# A nanobody against the loop and helices of a ParE toxin

The most distinctive residue of this site has no side chain: it is a loop glycine, whose bare backbone lies open to a binder beside a helical surface. The target is Toxin ParE1/3/4 from Hyphomicrobiales, possibly a single domain of it, and the binder is a nanobody (VHH).

Target sequence: MRHIRWSTAAEADFDEIITFIAAANHVAAEKIEQLIEDRVDRLRDFPNLGRIGKPENTRELLIIGTPYFAVYILDSDPLVLRILHGAQRWPPTDPE

Starting nanobody: EVQLVESGGGLVQAGGSLRLSCVASGINIKGHFMAWYRQPPGNERDWVATIVGDFAMYADSVKGRFTVSRDNAKNTLYLQMNSLEPEDTATYYCWDNESDIWGQGTLVTVSS

The predicted pose of the binder on its target:
């Protein structure tokens, strides 16, 4: 059985998203949180579910129903690197 | 059988308005987590708006112009689209999280 690993950055991304929604509506935040967790959990059985990402060796799992997508890599287990809004730049441009 | 059927698309001039409908059958959509997507010609489906209970979120490109709403008595999800621009031309789809079903889409064409 595969384990889904989350980077510190991905956990922070997720917390920030849910905190933002919860400030407006706790019920919506709970439902969106569950959706994101359920969609990412599918990578246990279907690690190639995400489309091939732009950075080498990455994949992108669209979280249908939300503007978000998970960026992950396949090591021995899936590792979620980020949870990003579809309007955010990815990969990041050179730092300013 | 669960079905979502979109309607209300058509040809409209820039600056105009349309209201799209997504009529659900086989489920009660009250309080459901639902979304609108759109697919411009030759492009991927893009997220437009989400509604969960009374909470709504919008893509930046449509915020302030589009409003998602739900009429529980008619079991219908709406997308009110105002101040339409040619870039809004797309086939619009509704989606329901619980059933994971998409509608067939309704075409919106915005002329300049």
């Amino acid at each position: 059985m595969r384990h889904i690993r989350w980077s510190t950055a991905a956990e922070a991304d997720f917390d920030e998203i849910i905190t933002f929604i919860a400030a407006a509506n706790h019920v919506a935040a709970e439902k969106i949180e569950q959706l994101i967790e359920d969609r990412v959990d599918r990578l246990r059985d279907f690690p190639n579910l995400g489309r091939i990402g732009k950075p080498e060796n990455t994949r992108e799992l669209l979280i249908i129903g939300t503007p978000y997508f998970a960026v992950y890599i396949l090591d021995s287990d899936p590792l979620v690197l980020r949870i990003l809004h579809g309007a955010q730049r990815w990969p990041p441009t050179d730092p300013e | 059988e669960v079905q979502l059927v979109e309607s209300g698309g058509g040809l409209v001039q820039a600056g105009g308005s349309l209201r799209l409908s997504c009529v659900a059958s086989g489920i009660n959509i009250k309080g459901h987590f639902m979304a609108w997507y759109r697919q411009p010609p030759g492009n991927e489906r893009d997220w437009v708006a989400t509604i969960v209970g009374d909470f709504a979120m919008y893509a930046d490109s449509v915020k302030g112009r589009f409003t998602v709403s739900r009429d529980n008595a008619k079991n219908t999800l709406y997308l009110q689209m105002n101040s339409l621009e040619p870039e809004d031309t797309a086939t619009y789809y509704c989606w329901d999280n619980e059933s994971d079903i998409w509608g067939q889409g309704t075409l919106v064409t915005v002329s300049s």

All structures here are predicted, and every effect reflects a computed assessment of the interface rather than a measurement. Residues are numbered sequentially along each chain, not by an antibody scheme.

In the starting model, the binder's Tyr37 and Thr50 hydrogen-bond to the backbone of that glycine, target Gly65. Binder Trp47, Met57, Trp95 and Trp102 lie against the same loop, and binder Glu44 forms a salt bridge with target Arg51. The binder's Phe33, Val52 and Phe55 cover the helical surface. Each mutant is built on, and compared with, the current lead, the best design so far.

## The Gly65 loop and its surroundings

What does G31N/T50N, which places asparagines in CDR1 and CDR2, do to the starting design?

Result: It is predicted to destabilize the complex severely. Binder Gly31 only grazes target Lys31, while binder Thr50 hydrogen-bonds to the target's Gly65 backbone. The mutant has no reliable pose, so its contacts cannot be read, and this pair alone does not show which mutation is responsible.

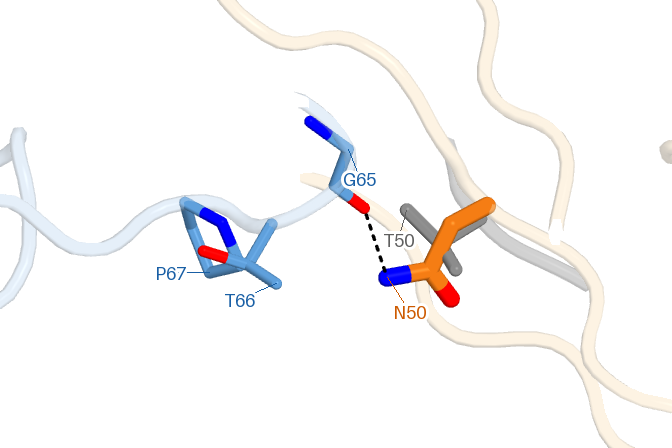
T50N beside target Gly65, Thr66 and Pro67, with the old side chain gray, the new one orange and target residues blue, as in all the close-ups. Each close-up shows one of several predicted models, with close polar atoms joined by dashes; the text goes by what most predictions agree on, which may be fewer bonds.

How does F33Q/V52T, again spanning CDR1 and CDR2, compare?

Result: It ranks far worse. Binder Phe33 rests on target Lys31, Ile32, Leu35 and Gly65, and binder Val52 on target Ala28, Lys31 and Ile32. No dependable pose emerges for the mutant. Both mutations bring polar groups to a largely nonpolar surface, where they would probably shed water without finding new partners.

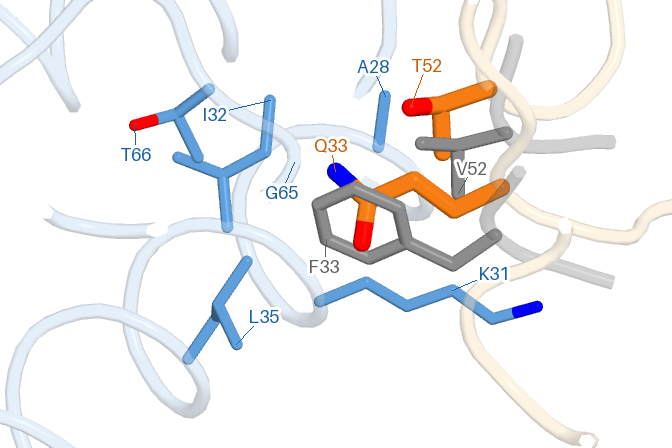
F33Q/V52T with target Ala28, Lys31, Ile32, Leu35, Gly65 and Thr66.

What follows from G31D, an added negative charge in CDR1?

Result: The mutation is predicted to be tolerated, with little change either way. Like the glycine, binder Asp31 only brushes target Lys31. Opposite charges could attract here, but no salt bridge appears, and the starting design remains the current lead.

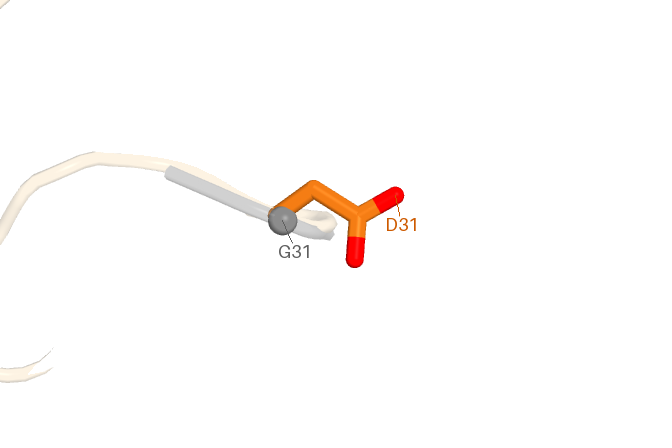
G31D, with no target residue close enough to be drawn.

What is the effect of T50A in CDR2?

Result: It is predicted to diminish binding. Alanine lacks the hydroxyl of threonine, so it loses the hydrogen bond to target Gly65 and hardly reaches that residue. Other binder residues adjust: Ala35 meets target Gly65, Trp47 hydrogen-bonds to its backbone and Met57 reaches target Ile32, while Phe33 leaves target Lys31. These gains apparently do not make up for the threonine.

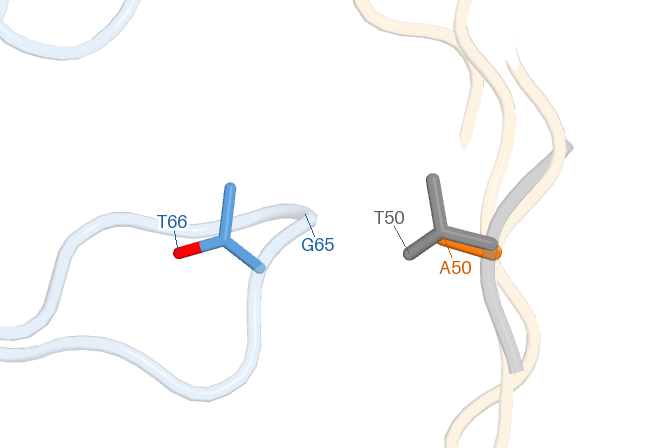
T50A next to target Gly65 and Thr66.

How does the design respond to M57Y/D100Y, with tyrosines in CDR2 and CDR3?

Result: The pair is predicted to be highly damaging. Binder Met57 lies on target Pro67, and binder Asp100 just reaches target Arg39. The mutant cannot be placed with confidence. A rigid ring may fit poorly where flexible methionine sits, or the charge near the arginine may be missed; the two cannot be separated.

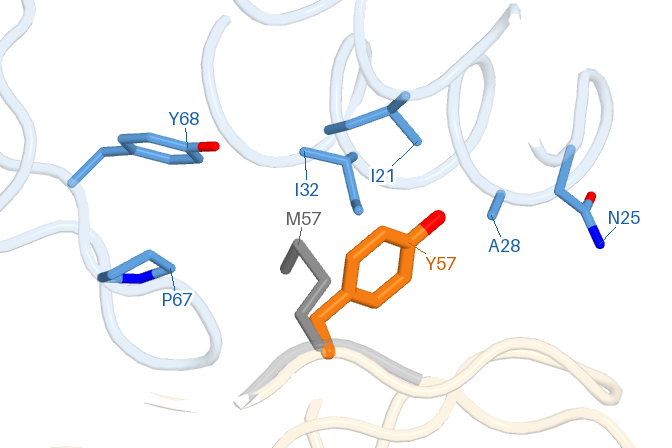
M57Y, laid onto the earlier design's pose, with target Ile21, Asn25, Ala28, Ile32, Pro67 and Tyr68.

What does the CDR2 mutation T50N do by itself?

Result: It ranks far worse. The lead's hydrogen bond from binder Thr50 to target Gly65 gives way to a model with no trustworthy pose, so T50N is enough to account for the outcome of G31N/T50N. Asparagine can form hydrogen bonds, but its longer, planar side chain probably cannot match threonine's fit against the loop.

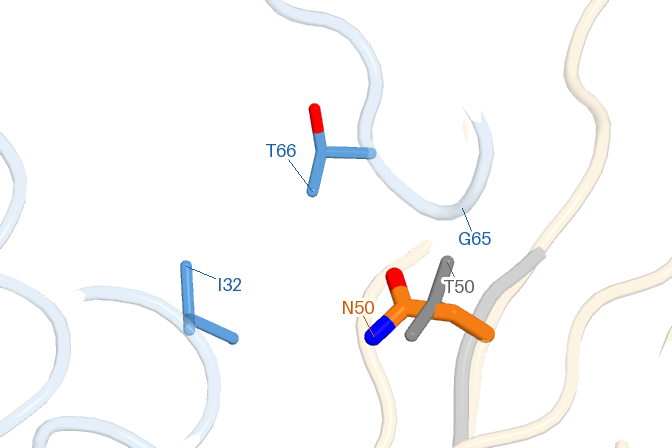
T50N, laid onto the earlier design's pose, with target Ile32, Gly65 and Thr66.

## The helical surface from Ile21 to Arg42

How does F55L, an aliphatic side chain for an aromatic one in CDR2, fare?

Result: A large loss of binding is predicted. Binder Phe55 spreads over target Ile21, Ala24, Asn25 and Ala28, whereas the leucine mutant finds no convincing pose. Small alanines leave room for a broad ring, and in this background leucine may cover too little of the patch.

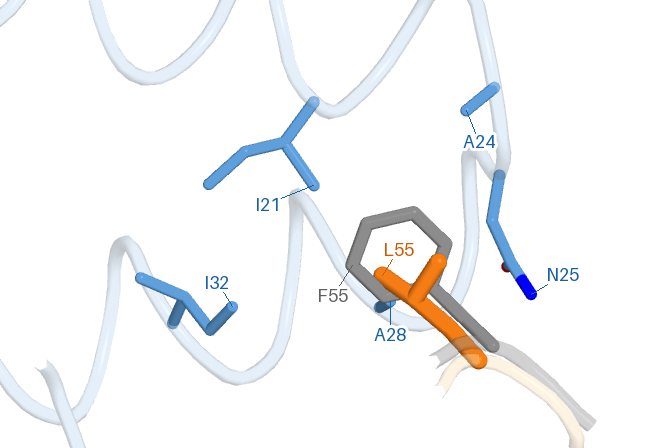
F55L among target Ile21, Ala24, Asn25, Ala28 and Ile32.

What happens with F33I/F55Y, in CDR1 and CDR2?

Result: The pair is predicted to boost binding, and it becomes the current lead. Binder Ile33 keeps target Lys31 and Leu35 but gives up the phenylalanine's contacts with Ile32 and Gly65. Binder Tyr55 covers the same patch as Phe55.

The new contacts arise elsewhere on the binder: Asp54 hydrogen-bonds to target Asn25, Asn97 settles on target Leu35, and Asp100 forms a salt bridge with target Arg39. A smaller residue at 33 may let the nanobody seat differently, but neither mutation can take the credit alone.

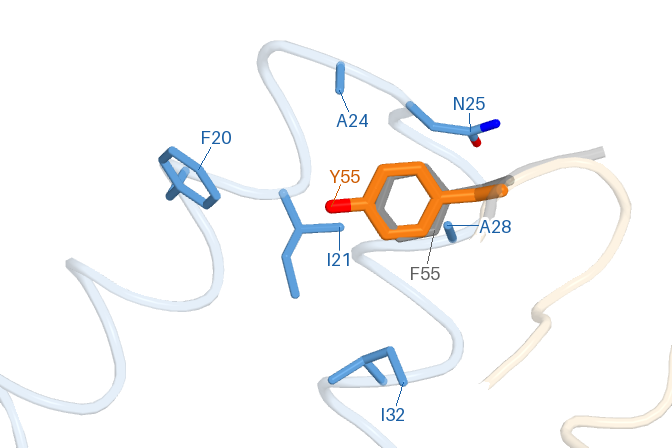
F55Y with target Phe20, Ile21, Ala24, Asn25, Ala28 and Ile32.

How does Y55R/W95Q, in CDR2 and CDR3, compare with this lead?

Result: It is predicted to destabilize the complex greatly, and no pose is reliable. Binder Tyr55 covers the patch around target Ala28, and binder Trp95 lies against target Arg39, Ile64 and Gly65. Trading both rings for flexible polar chains plausibly weakens two separate areas of packing.

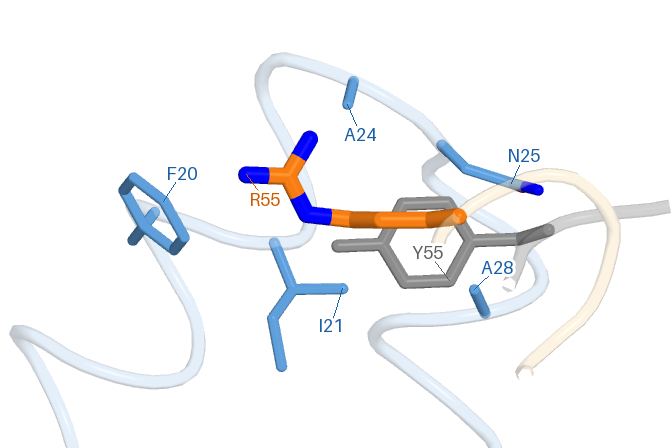
Y55R with target Phe20, Ile21, Ala24, Asn25 and Ala28.

What comes of Y55Q/D100H, in the same two binder loops?

Result: This mutant ranks far worse. Binder Gln55 retains target Asn25 and Ala28 but loses Ile21 and Ala24. In the lead, binder Asp100 forms salt bridges with target Arg39 and Arg42; histidine has no negative charge and makes no lasting contact. Binder Asn97 also loses its hydrogen bond to target Arg39. Either the lost packing or the lost charge pairing could be responsible.

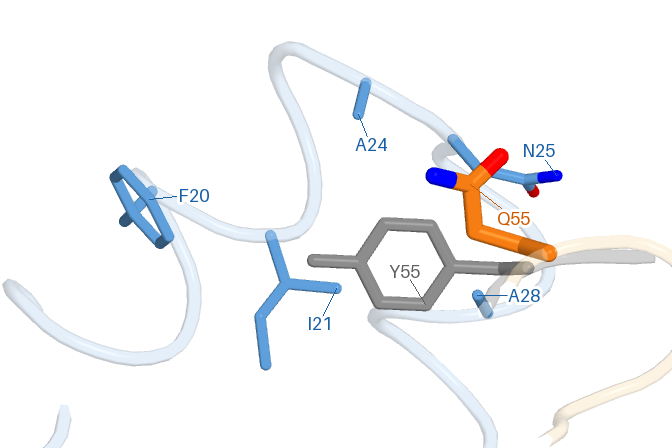
Y55Q with target Phe20, Ile21, Ala24, Asn25 and Ala28.

What does Y55D, a single CDR2 mutation, do?

Result: It is predicted to be very damaging. The tyrosine's packing on target Ile21, Ala24, Asn25 and Ala28 is replaced by an uncertain pose. Aspartate is short and charged, and this mostly nonpolar patch probably offers nothing to repay its loss of water.

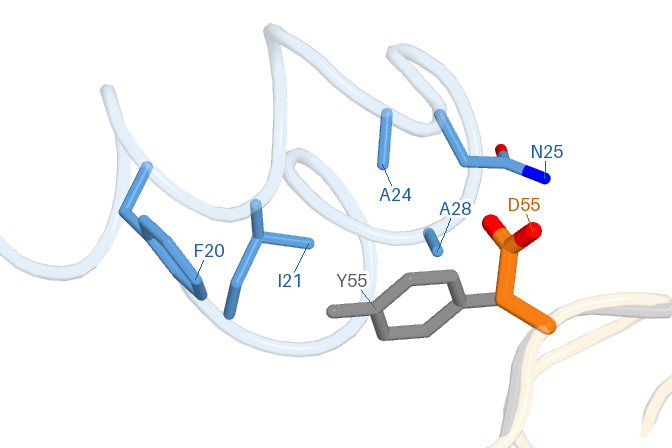
Y55D, laid onto the earlier design's pose, with target Phe20, Ile21, Ala24, Asn25 and Ala28.

## Lys31 and the neighbouring helical face

How does I33L/T50G, in CDR1 and CDR2, affect the complex?

Result: It is predicted to diminish binding sharply. Binder Leu33 keeps target Leu35 but exchanges Lys31 for Gly65. Binder Gly50 scarcely touches target Gly65, where threonine both packs and hydrogen-bonds, and binder Trp47 takes up those roles. The binder also loses the Asp54 bond to target Asn25 and the Asn97 contact with target Leu35. The outcome agrees with the other replacements of Thr50, although Leu33 may contribute.

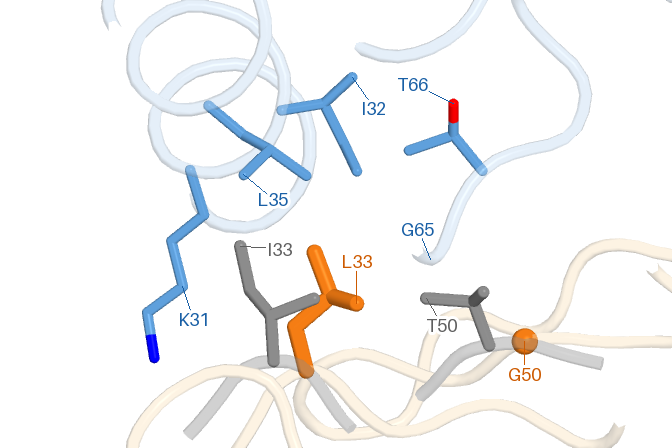
I33L/T50G with target Lys31, Ile32, Leu35, Gly65 and Thr66.

Where does G31N/Y55L, also in CDR1 and CDR2, rank?

Result: It ranks about level with the current lead, which stays in place. Binder residue 31 hydrogen-bonds through its backbone to target Lys31, both as glycine and as asparagine. Binder Leu55 holds target Asn25 and Ala28 but not Ile21 or Ala24, and the bonds from binder Asp54 to target Asn25 and binder Asn97 to target Arg39 disappear.

The contacts do not explain why these losses cost so little. Given the outcome of F55L, leucine's effect seems to depend on the rest of the binder, here perhaps Ile33 or Asn31.

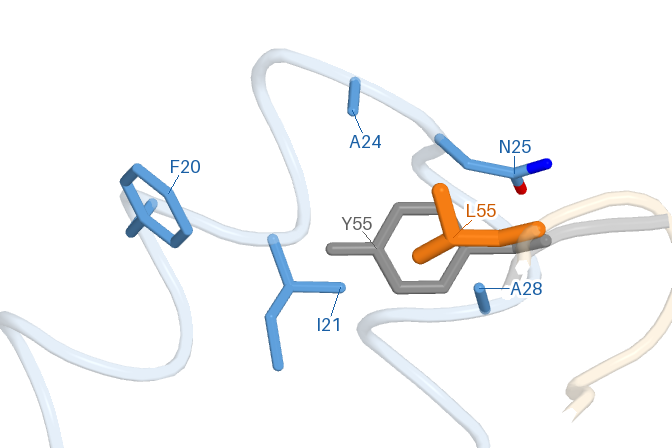
Y55L with target Phe20, Ile21, Ala24, Asn25 and Ala28.

What does the CDR1 mutation G31D do in the F33I/F55Y background?

Result: It is predicted to be advantageous and is carried forward in the current lead. The backbone hydrogen bond to target Lys31 is present before and after, so no new contact explains the gain. Aspartate may attract the lysine at a distance or restrain the binder's loop. It makes little difference in the starting design, where that bond is absent, so the benefit may depend on how CDR1 is seated.

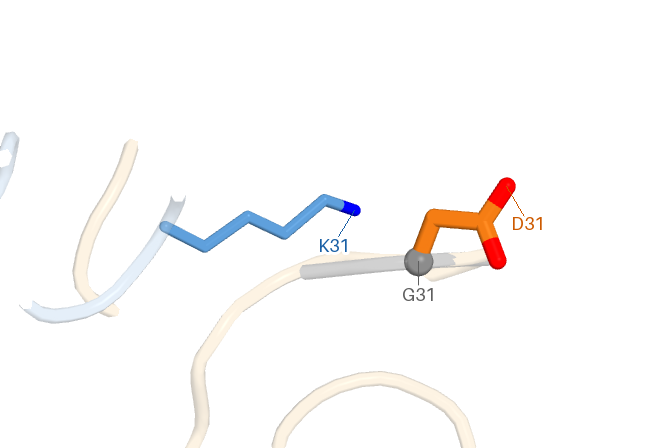
G31D beside target Lys31.

How does the current lead respond to I33W in CDR1?

Result: The mutant ranks far worse. Binder Ile33 fits against target Lys31 and Leu35, but with tryptophan no credible pose is found. Since this position accommodates both isoleucine and phenylalanine, the larger double ring probably exceeds the available space.

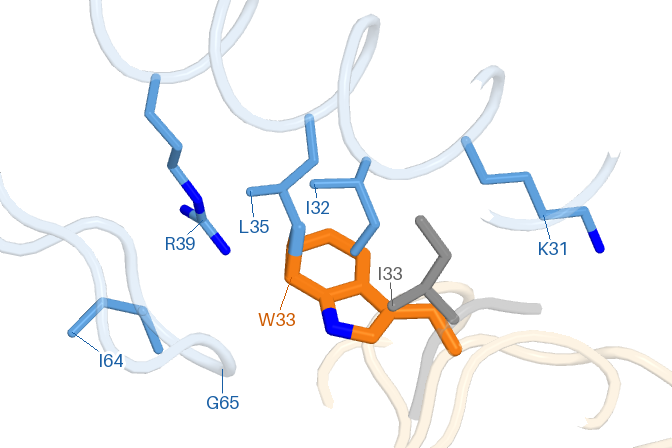
I33W with target Lys31, Ile32, Leu35, Arg39, Ile64 and Gly65.

What is the effect of D31N/V52T, two nearly size-preserving mutations in CDR1 and CDR2?

Result: They are predicted to destabilize the complex. Binder Asn31 keeps the backbone bond to target Lys31 but has no charge. Binder Val52 packs against target Ala28, Lys31 and Ile32, whereas threonine only skims the first two. A hydroxyl in place of a methyl probably suits this surface poorly, though the missing charge could matter too.

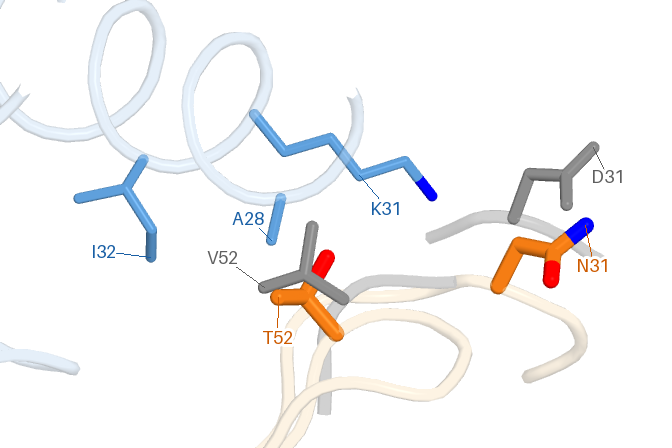
D31N/V52T with target Ala28, Lys31 and Ile32.

What does Y55K in CDR2 do?

Result: It is predicted to be severely damaging. Binder Tyr55 covers target Ile21, Ala24, Asn25 and Ala28, while the lysine mutant has no well-defined pose. As aspartate also fares badly, the patch appears to disfavor charge of either sign.

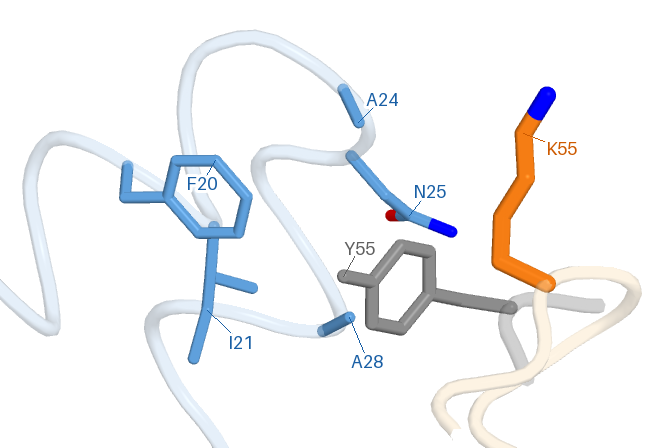
Y55K with target Phe20, Ile21, Ala24, Asn25 and Ala28.

## The whole interface

The best design is G31D/F33I/F55Y. It ranks far better than the starting nanobody, and its interface is modelled with confidence.

Final sequence: EVQLVESGGGLVQAGGSLRLSCVASGINIKDHIMAWYRQPPGNERDWVATIVGDYAMYADSVKGRFTVSRDNAKNTLYLQMNSLEPEDTATYYCWDNESDIWGQGTLVTVSS

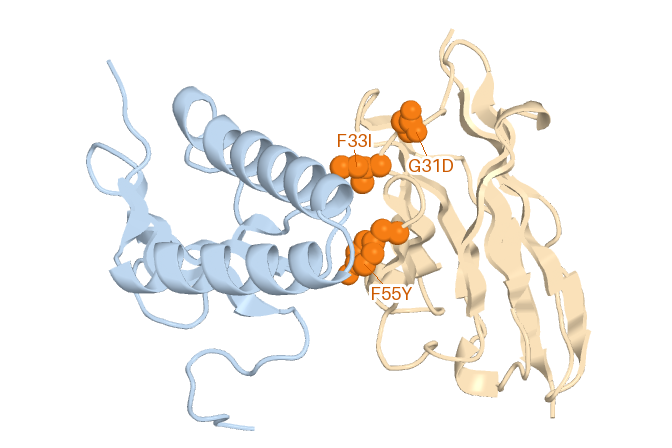
The final complex, with the target pale blue, the binder pale orange and the side chains that differ from the start as orange spheres.

At the target's Gly65 loop, the predictions favor a compact hydrogen-bonding threonine at binder position 50. Around it, binder Tyr37, Trp47, Trp95 and Trp102 pack along target Ile64 to Pro67, and binder Glu44 pairs with target Arg51. Of these surrounding residues only Trp95 is varied, and only in a double mutant, so their value is inferred mainly from the model.

On the helical surface, the predictions favor nonpolar side chains of suitable size: isoleucine at binder position 33 together with tyrosine at 55, and valine at 52. Leucine at 55 is tolerated in only one of the two settings tried. Near the target's basic residues they favor aspartates, with binder Asp31 by target Lys31 and binder Asp100 by target Arg39 and Arg42, although the effect of Asp100 is never isolated.

The predictions argue against replacing binder Thr50, putting a charge at 55 or crowding 33 with tryptophan. Less certainly, because the evidence comes from double mutants, they also disfavor small or flexible polar side chains at binder positions 33, 52, 55 and 95.